Scientist: The target is a MoaD/ThiS family protein from Actinomycetota: MIVKLRNPSRDVEVEGPALVSVVLEKLEINRESVLVIRNGEIIPNDTRLEDDDVIEIRPVISGGAFGPDPREASPHVGSEVPEP

The starting binder is a nanobody: QVQLQESGGGLVQPGSSLRLSCAASGFTFDKYYMHWVRQAPGKGPEWVSIINRSGTATNYATSVKGRFSISRDNPSKTLYLQMNSLRPEDSAVYYCARRDGGGVYEIEDVDSFAYRGQGTQVTVSS

This is the structural model for those sequences.
Amino acid sequence: MIVKLRNPSRDVEVEGPALVSVVLEKLEINRESVLVIRNGEIIPNDTRLEDDDVIEIRPVISGGAFGPDPREASPHVGSEVPEP
Amino acid sequence: QVQLQESGGGLVQPGSSLRLSCAASGFTFDKYYMHWVRQAPGKGPEWVSIINRSGTATNYATSVKGRFSISRDNPSKTLYLQMNSLRPEDSAVYYCARRDGGGVYEIEDVDSFAYRGQGTQVTVSS
């Protein structure tokens, strides 16, 4: 799979299939500090990624992960923010 | 033994197209990401493009994005690079390349390739 990282912007090659959590562990990324995005949607850490997936990893902003409106953060996302 | 053999290079005019081929043998081709890398005279290697196992995900160096297209045919164990709108700065030896499986690699890191072929020369005359 191709993993798009930020800060700095770079792309990483990682072998699939794998769980999101396994990919984050291989990249030495704290799963609680990031959002994982596939096809414009946030996906949970127990999602199985295929080798042909392209994902983006973005840091969670401290103190207000999805902005000040919980209604927009909750119903618009549809699934929980990454879980351990 | 892993073998990669590039072909399809040549001398062309600016604005022309070329299609490079890479014949692979000695490994399970469809289990590896494949890459194109190029090296201009007197310069270090430059990563050009990546393709995943199934050929459904690709990426390109910014200098070639929109002009080059990577593809693969897994039954024939062949990798391709379609090069359109060629420029003099595209003149280089082009290599297909492979990394070892199971690792985590920054895509543009040309020092992490385990294998590459002998290359095919592309020359774009100004």
């Amino acid at each position: 799979m191709i993993v798009k990282l930020r800060n700095p912007s770079r792309d990483v090659e990682v072998e699939g299939p794998a769980l999101v959590s396994v990919v984050l562990e291989k990249l030495e990324i704290n799963r609680e500090s990031v959002l994982v995005i596939r096809n414009g949607e946030i996906i949970p850490n127990d999602t199985r990624l295929e080798d042909d997936d392209v994902i983006e990893i973005r840091p969670v902003i401290s103190g207000g992960a999805f902005g000040p409106d919980p209604r927009e953060a909750s119903p618009h996302v549809g699934s929980e923010v990454p879980e351990p | 033994q892993v073998q990669l053999q590039e072909s399809g290079g040549g001398l062309v005019q600016p604005g022309s197209s070329l299609r490079l081929s890479c014949a692979a043998s000695g490994f399970t081709f469809d289990k590896y990401y494949m890459h194109w890398v190029r090296q201009a005279p007197g310069k270090g290697p430059e990563w050009v493009s990546i393709i995943n196992r199934s050929g459904t995900a690709t990426n390109y160096a910014t200098s070639v994005k929109g002009r080059f297209s990577i593809s693969r045919d897994n039954p024939s164990k062949t990798l391709y690079l379609q090069m359109n709108s060629l420029r003099p700065e595209d003149s280089a030896v082009y290599y297909c390349a492979r990394r070892d499986g199971g690792g985590v690699y920054e895509i543009e890191d040309v020092d992490s390739f385990a294998y590459r072929g002998q290359g095919t020369q592309v020359t774009v005359s100004s």

Where do they meet?

Colleague: Mainly along the target's strand from Arg10 to Val14, with nearby Met1, Ile2, helical Lys26 and the loop residues Glu15 and Asp51. The site is largely acidic. Numbering is sequential along each chain and follows no antibody scheme. All structures and binding changes here are computed, and none has been checked by measurement.

Scientist: What does binder Gly103 to Tyr do, in CDR3?

Colleague: It is expected to hurt. Glycine lightly brushes target Glu13, Val14 and Glu15, while tyrosine only grazes Glu13, so the added bulk seems to buy nothing. The starting design remains the incumbent, the best so far, on which each variant is built.

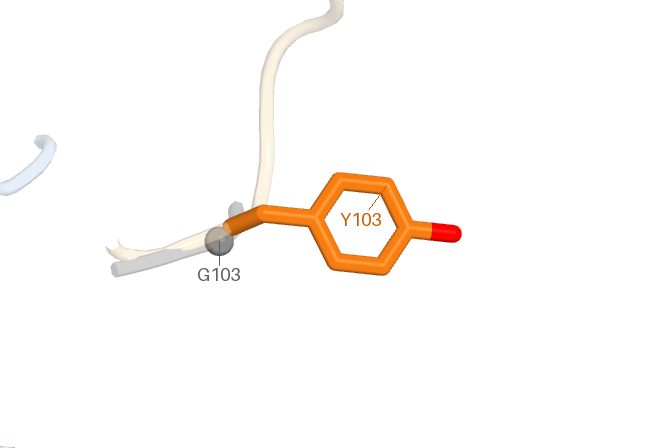
Binder Gly103 to Tyr, with the old residue gray and the new orange; target residues, blue in close-ups, are too distant to appear here. Throughout, dashed lines are the polar contacts of just the one model drawn; the discussion ignores those that don't recur across predictions.

Scientist: And binder Arg53 to Gln, in CDR2?

Colleague: Computed binding goes down. Arginine forms salt bridges with target Glu15 and Asp51 and hydrogen-bonds to the Gly16 backbone. Glutamine merely rests against Asp51, suggesting that positive charge matters here.

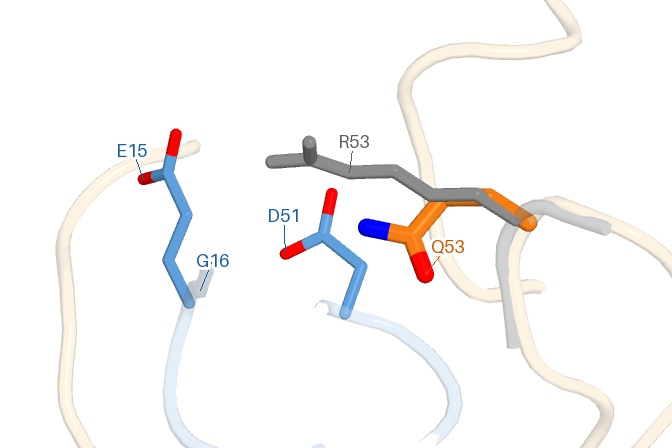
Binder Arg53 to Gln, with target Glu15, Gly16 and Asp51.

Scientist: What about binder Gly101 to Arg, in CDR3?

Colleague: That is predicted to boost binding, and the variant becomes the incumbent. Glycine hardly reaches target Glu15, whereas arginine lies against it and forms a salt bridge. Binder Arg53 loses its own bridge to Glu15, but the trade appears worthwhile.

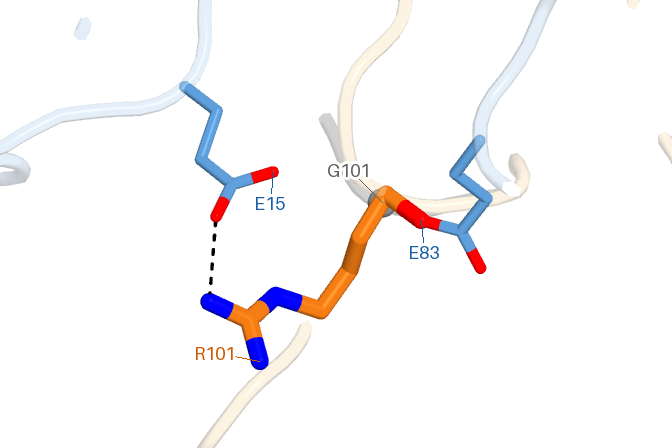
Binder Gly101 to Arg, the old binder overlaid on the new pose, with target Glu15 and Glu83.

Scientist: Next door in the binder, Asp100 to Leu?

Colleague: Computed binding is about the same, so aspartate stays. Neither residue holds a lasting contact with the target, which may be why removing the negative charge matters little.

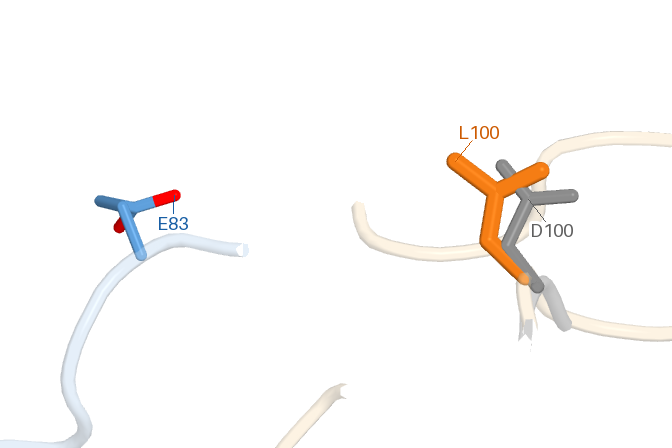
Binder Asp100 to Leu, with target Glu83.

Scientist: How does binder Arg53 to His fare?

Colleague: The modelled interaction gets weaker. In the incumbent, arginine still has its salt bridge to target Asp51. Histidine offers a hydrogen bond instead, and the binder shifts position. A shorter, mostly neutral side chain is probably a poorer partner for that carboxylate.

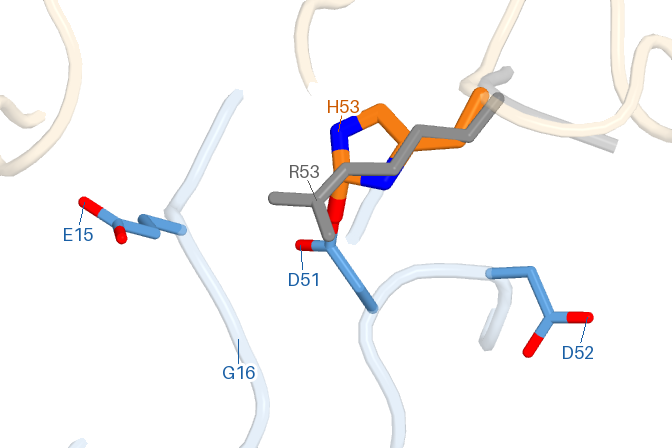
Binder Arg53 to His, with target Glu15, Gly16, Asp51 and Asp52.

Scientist: And binder Arg53 to Gly?

Colleague: This variant is less likely to bind, by the model. The salt bridge and packing with target Asp51 disappear, leaving faint contact with Asp52. Binder Arg101 gains a hydrogen bond to the target's Gly16 backbone, but binder Ile107 loses its packing against Glu13. Arg53 stays.

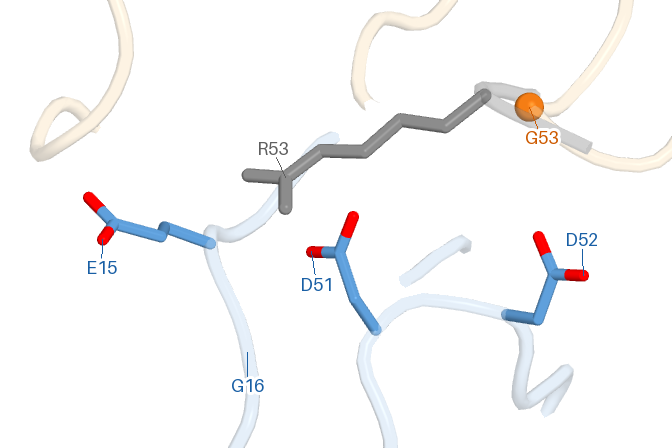
Binder Arg53 to Gly, with target Glu15, Gly16, Asp51 and Asp52.

Scientist: What happens with binder Gly102 to His, in CDR3?

Colleague: Computed binding goes up, and His102 joins Arg101 in the incumbent. Glycine hydrogen-bonds to target Glu15 through its backbone. Histidine both hydrogen-bonds to that glutamate and packs against it, and the extra contact plausibly explains the gain.

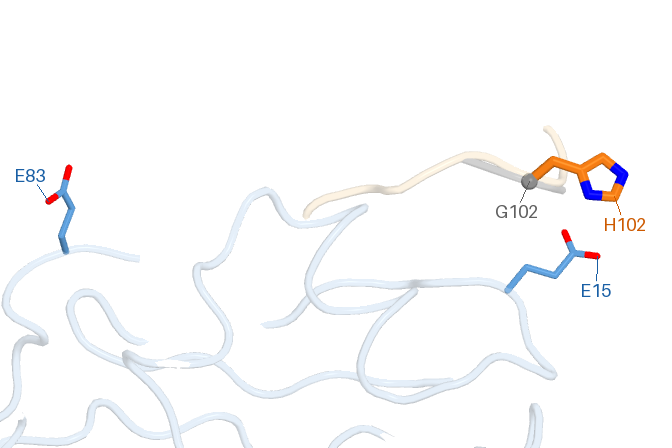
Binder Gly102 to His, with target Glu15 and Glu83.

Scientist: Further along CDR3, Ile107 to Tyr?

Colleague: It is predicted to diminish binding sharply. Isoleucine nestles against target Ile2, Asp11, Val12 and Glu13. Tyrosine preserves the backbone-to-backbone hydrogen bond with Asp11 but packs against that residue alone. Its large, flat ring apparently cannot fit where the branched aliphatic chain does.

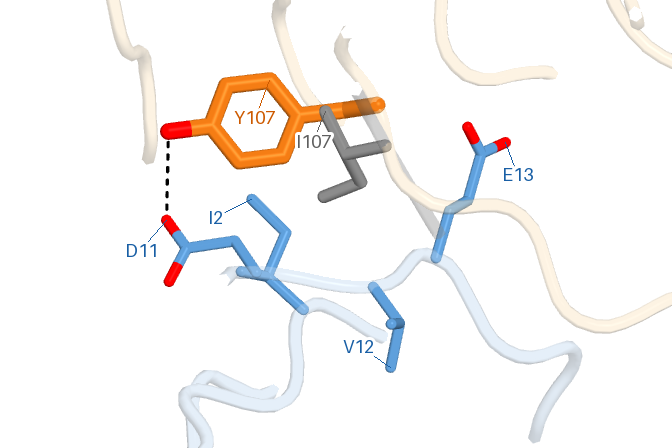
Binder Ile107 to Tyr, with target Ile2, Asp11, Val12 and Glu13.

Scientist: In the binder's CDR1, what about Tyr33 to Ser?

Colleague: The modelled interaction gets much weaker. Tyrosine lies against target Met1, Glu13 and Asp51, hydrogen-bonding to the Met1 and Asp51 backbones and the Asp51 side chain. Serine just skims Glu13, presumably being too short to fill the space.

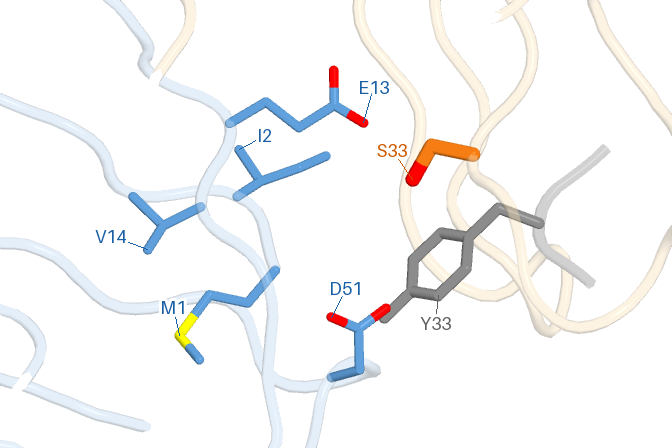
Binder Tyr33 to Ser, with target Met1, Glu13 and Asp51.

Scientist: And binder Tyr33 to Asp?

Colleague: That substitution is expected to hurt badly. Tyrosine's hydrogen bonds and its packing with target Met1 and Asp51 go, and a negative charge lands beside Glu13, where repulsion is likely. New packing by binder Ile50 and Glu106 does not make up the loss.

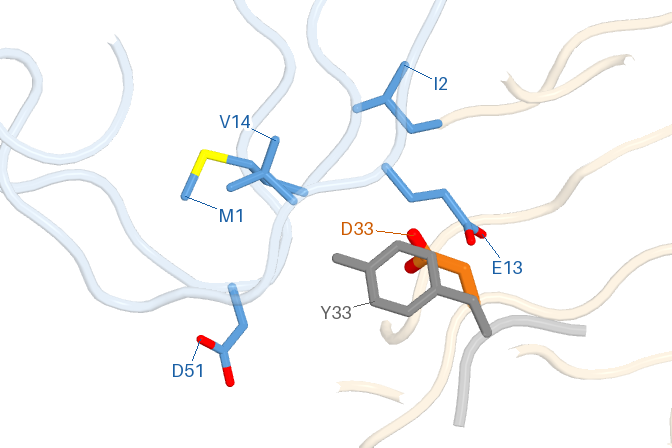
Binder Tyr33 to Asp, with target Met1, Glu13 and Asp51.

Scientist: What does binder His102 to Arg do?

Colleague: Predicted binding hardly moves, so histidine is kept. Both pack against target Glu15, with arginine making a salt bridge in place of the hydrogen bond. Perhaps another charge adds little when binder Arg101 already pairs with that glutamate.

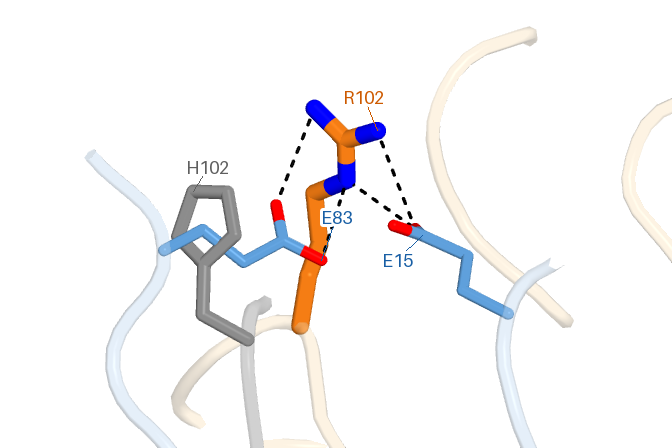
Binder His102 to Arg, the old binder overlaid on the new pose, with target Glu15 and Glu83.

Scientist: How about binder Tyr33 to Phe?

Colleague: It is about as likely to bind, by the model, and tyrosine stays. Phenylalanine gives up the hydrogen bonds but packs against target Met1, Ile2 and Glu13, while binder Ile50 gains contact with Ile2. Set beside serine and aspartate, this suggests that the aromatic ring matters more than the hydroxyl.

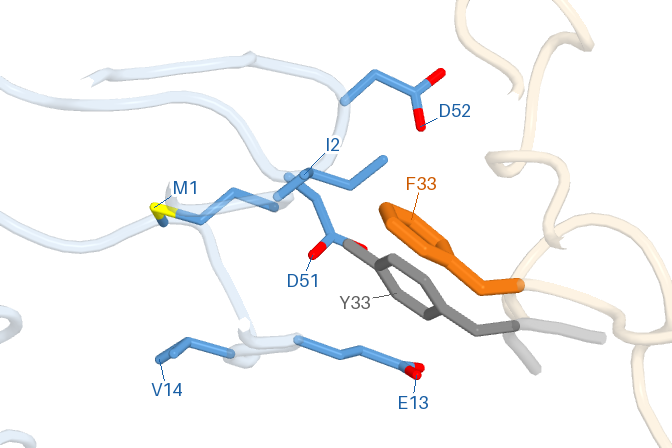
Binder Tyr33 to Phe, with target Met1, Ile2, Glu13 and Asp51.

Scientist: And binder Val104 to Tyr, in CDR3?

Colleague: Computed binding goes down. Valine sits against target Val14 and Lys26, and tyrosine keeps both while adding Leu27. The contacts don't explain the decline.

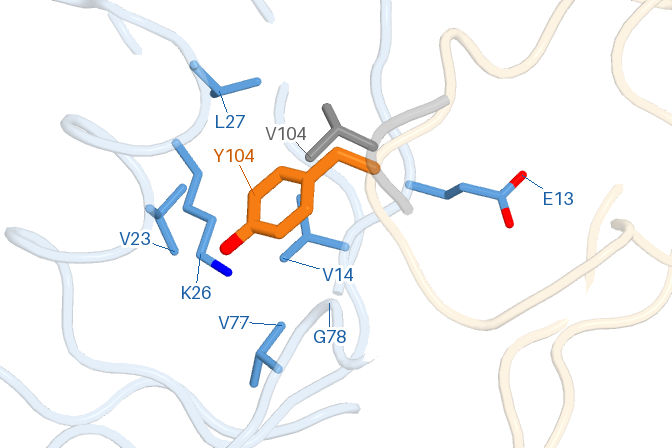
Binder Val104 to Tyr, the old binder overlaid on the new pose, with target Val14, Lys26 and Leu27.

Scientist: What about binder Ile107 to His?

Colleague: The variant is far less likely to bind, by the model. Histidine retains the backbone hydrogen bond with target Asp11 and the packing with Ile2, Asp11 and Val12, losing only Glu13. That seems little for so large a drop, so isoleucine's shape and hydrophobicity may be what counts.

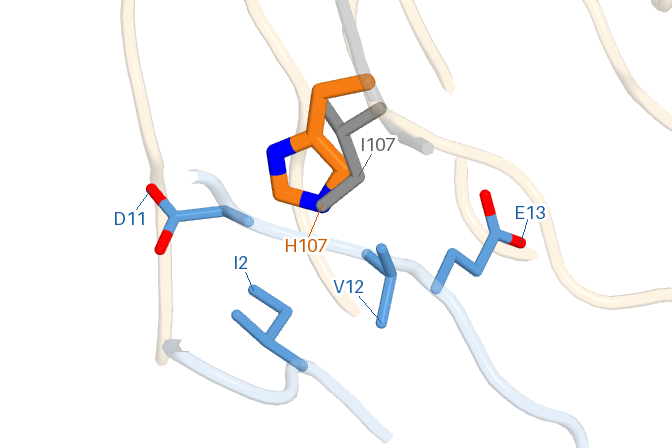
Binder Ile107 to His, with target Ile2, Asp11, Val12 and Glu13.

Scientist: Beside it in the binder, Glu106 to Pro?

Colleague: It is predicted to diminish binding. Glutamate forms a salt bridge with target Arg10, a positive spot in this acidic site. Proline only brushes Asp11 and Val12, and the missing charge pair is the likely cost.

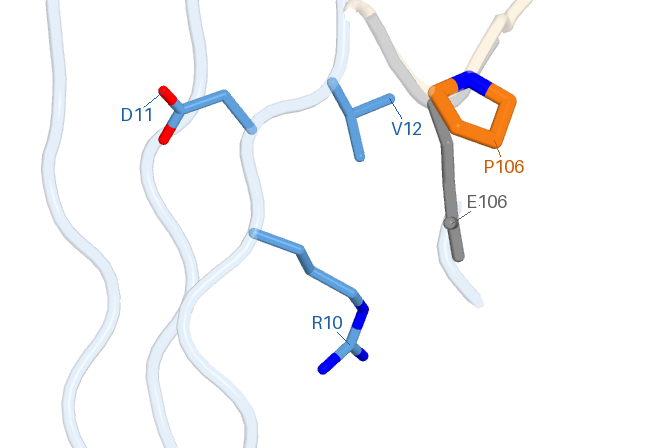
Binder Glu106 to Pro, with target Arg10, Asp11 and Val12.

Scientist: How does binder Asn52 to Thr fare, in CDR2?

Colleague: It is expected to help, and Thr52 enters the incumbent. Asparagine scarcely meets target Asp52, whereas threonine hydrogen-bonds to it, and binder Thr56 now packs against it too. The loop seems to settle more closely on that aspartate.

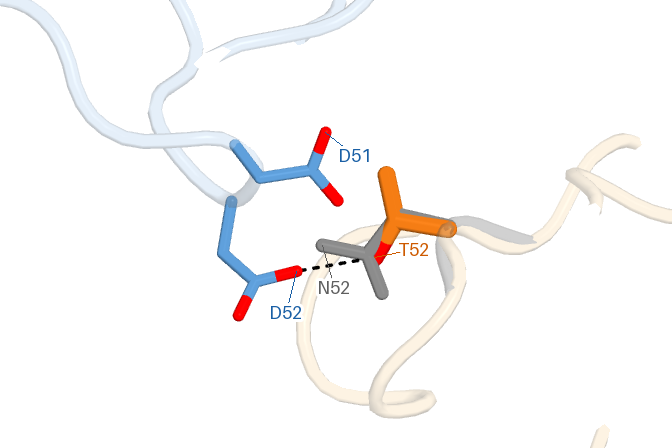
Binder Asn52 to Thr, the old binder overlaid on the new pose, with target Asp51 and Asp52.

Scientist: And from there, binder Thr52 to Ser?

Colleague: Computed binding goes down steeply, so threonine stays. Both hydrogen-bond to target Asp52, so that contact cannot account for the difference. Threonine's extra methyl group might steady the hydroxyl or the loop, but that is conjecture.

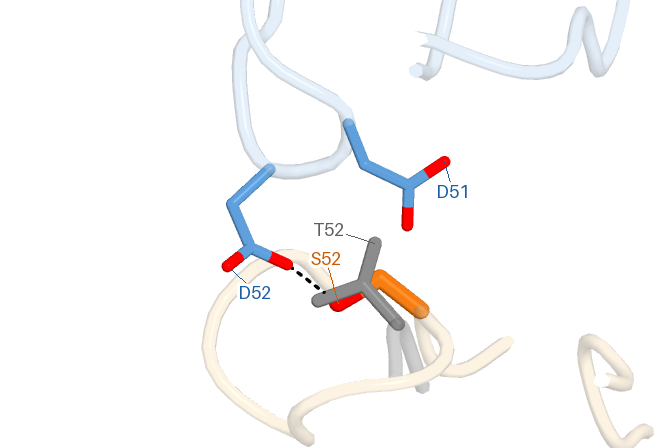
Binder Thr52 to Ser, with target Asp51 and Asp52.

Scientist: Which design comes out best overall?

Colleague: The one combining Asn52 to Thr, Gly101 to Arg and Gly102 to His. It is predicted to bind far better than the starting nanobody, and its interface is modelled with confidence.

Its sequence is: QVQLQESGGGLVQPGSSLRLSCAASGFTFDKYYMHWVRQAPGKGPEWVSIITRSGTATNYATSVKGRFSISRDNPSKTLYLQMNSLRPEDSAVYYCARRDRHGVYEIEDVDSFAYRGQGTQVTVSS

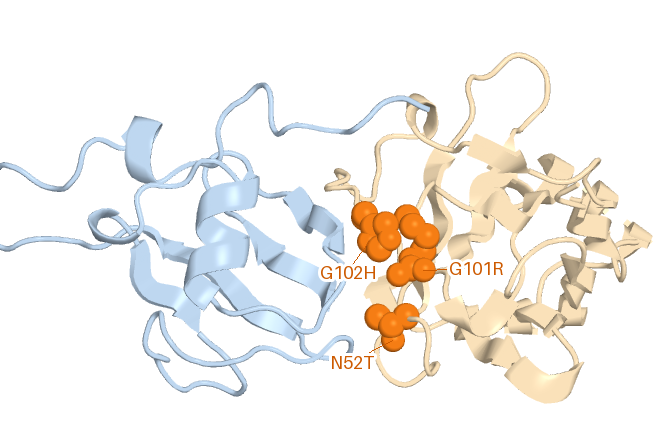
The whole final complex, with the target pale blue, the binder pale orange and the side chains that differ from the start as orange spheres.

Scientist: So what does this target want from a binder?

Colleague: The predictions favor positive charges and hydrogen-bond donors facing its acidic residues. In the final model, binder Arg53 bridges target Glu15 and Asp51, Arg101 pairs with Glu15, and the unvaried Arg99 pairs with Glu13. Histidine or arginine at binder position 102 also suits Glu15, while target Asp52 is best met by threonine at 52. Target Arg10 calls for the opposite charge, supplied by binder Glu106.

They also favor close packing, from an aromatic ring at binder position 33, valine at 104 and isoleucine at 107, alongside backbone hydrogen bonds from binder Tyr105 and Ile107 to the target strand. The largest predicted losses come from serine or aspartate at 33, rings at 107 and serine at 52. The models also argue against tyrosine at 103 or 104, proline at 106, and giving up the arginine at 53.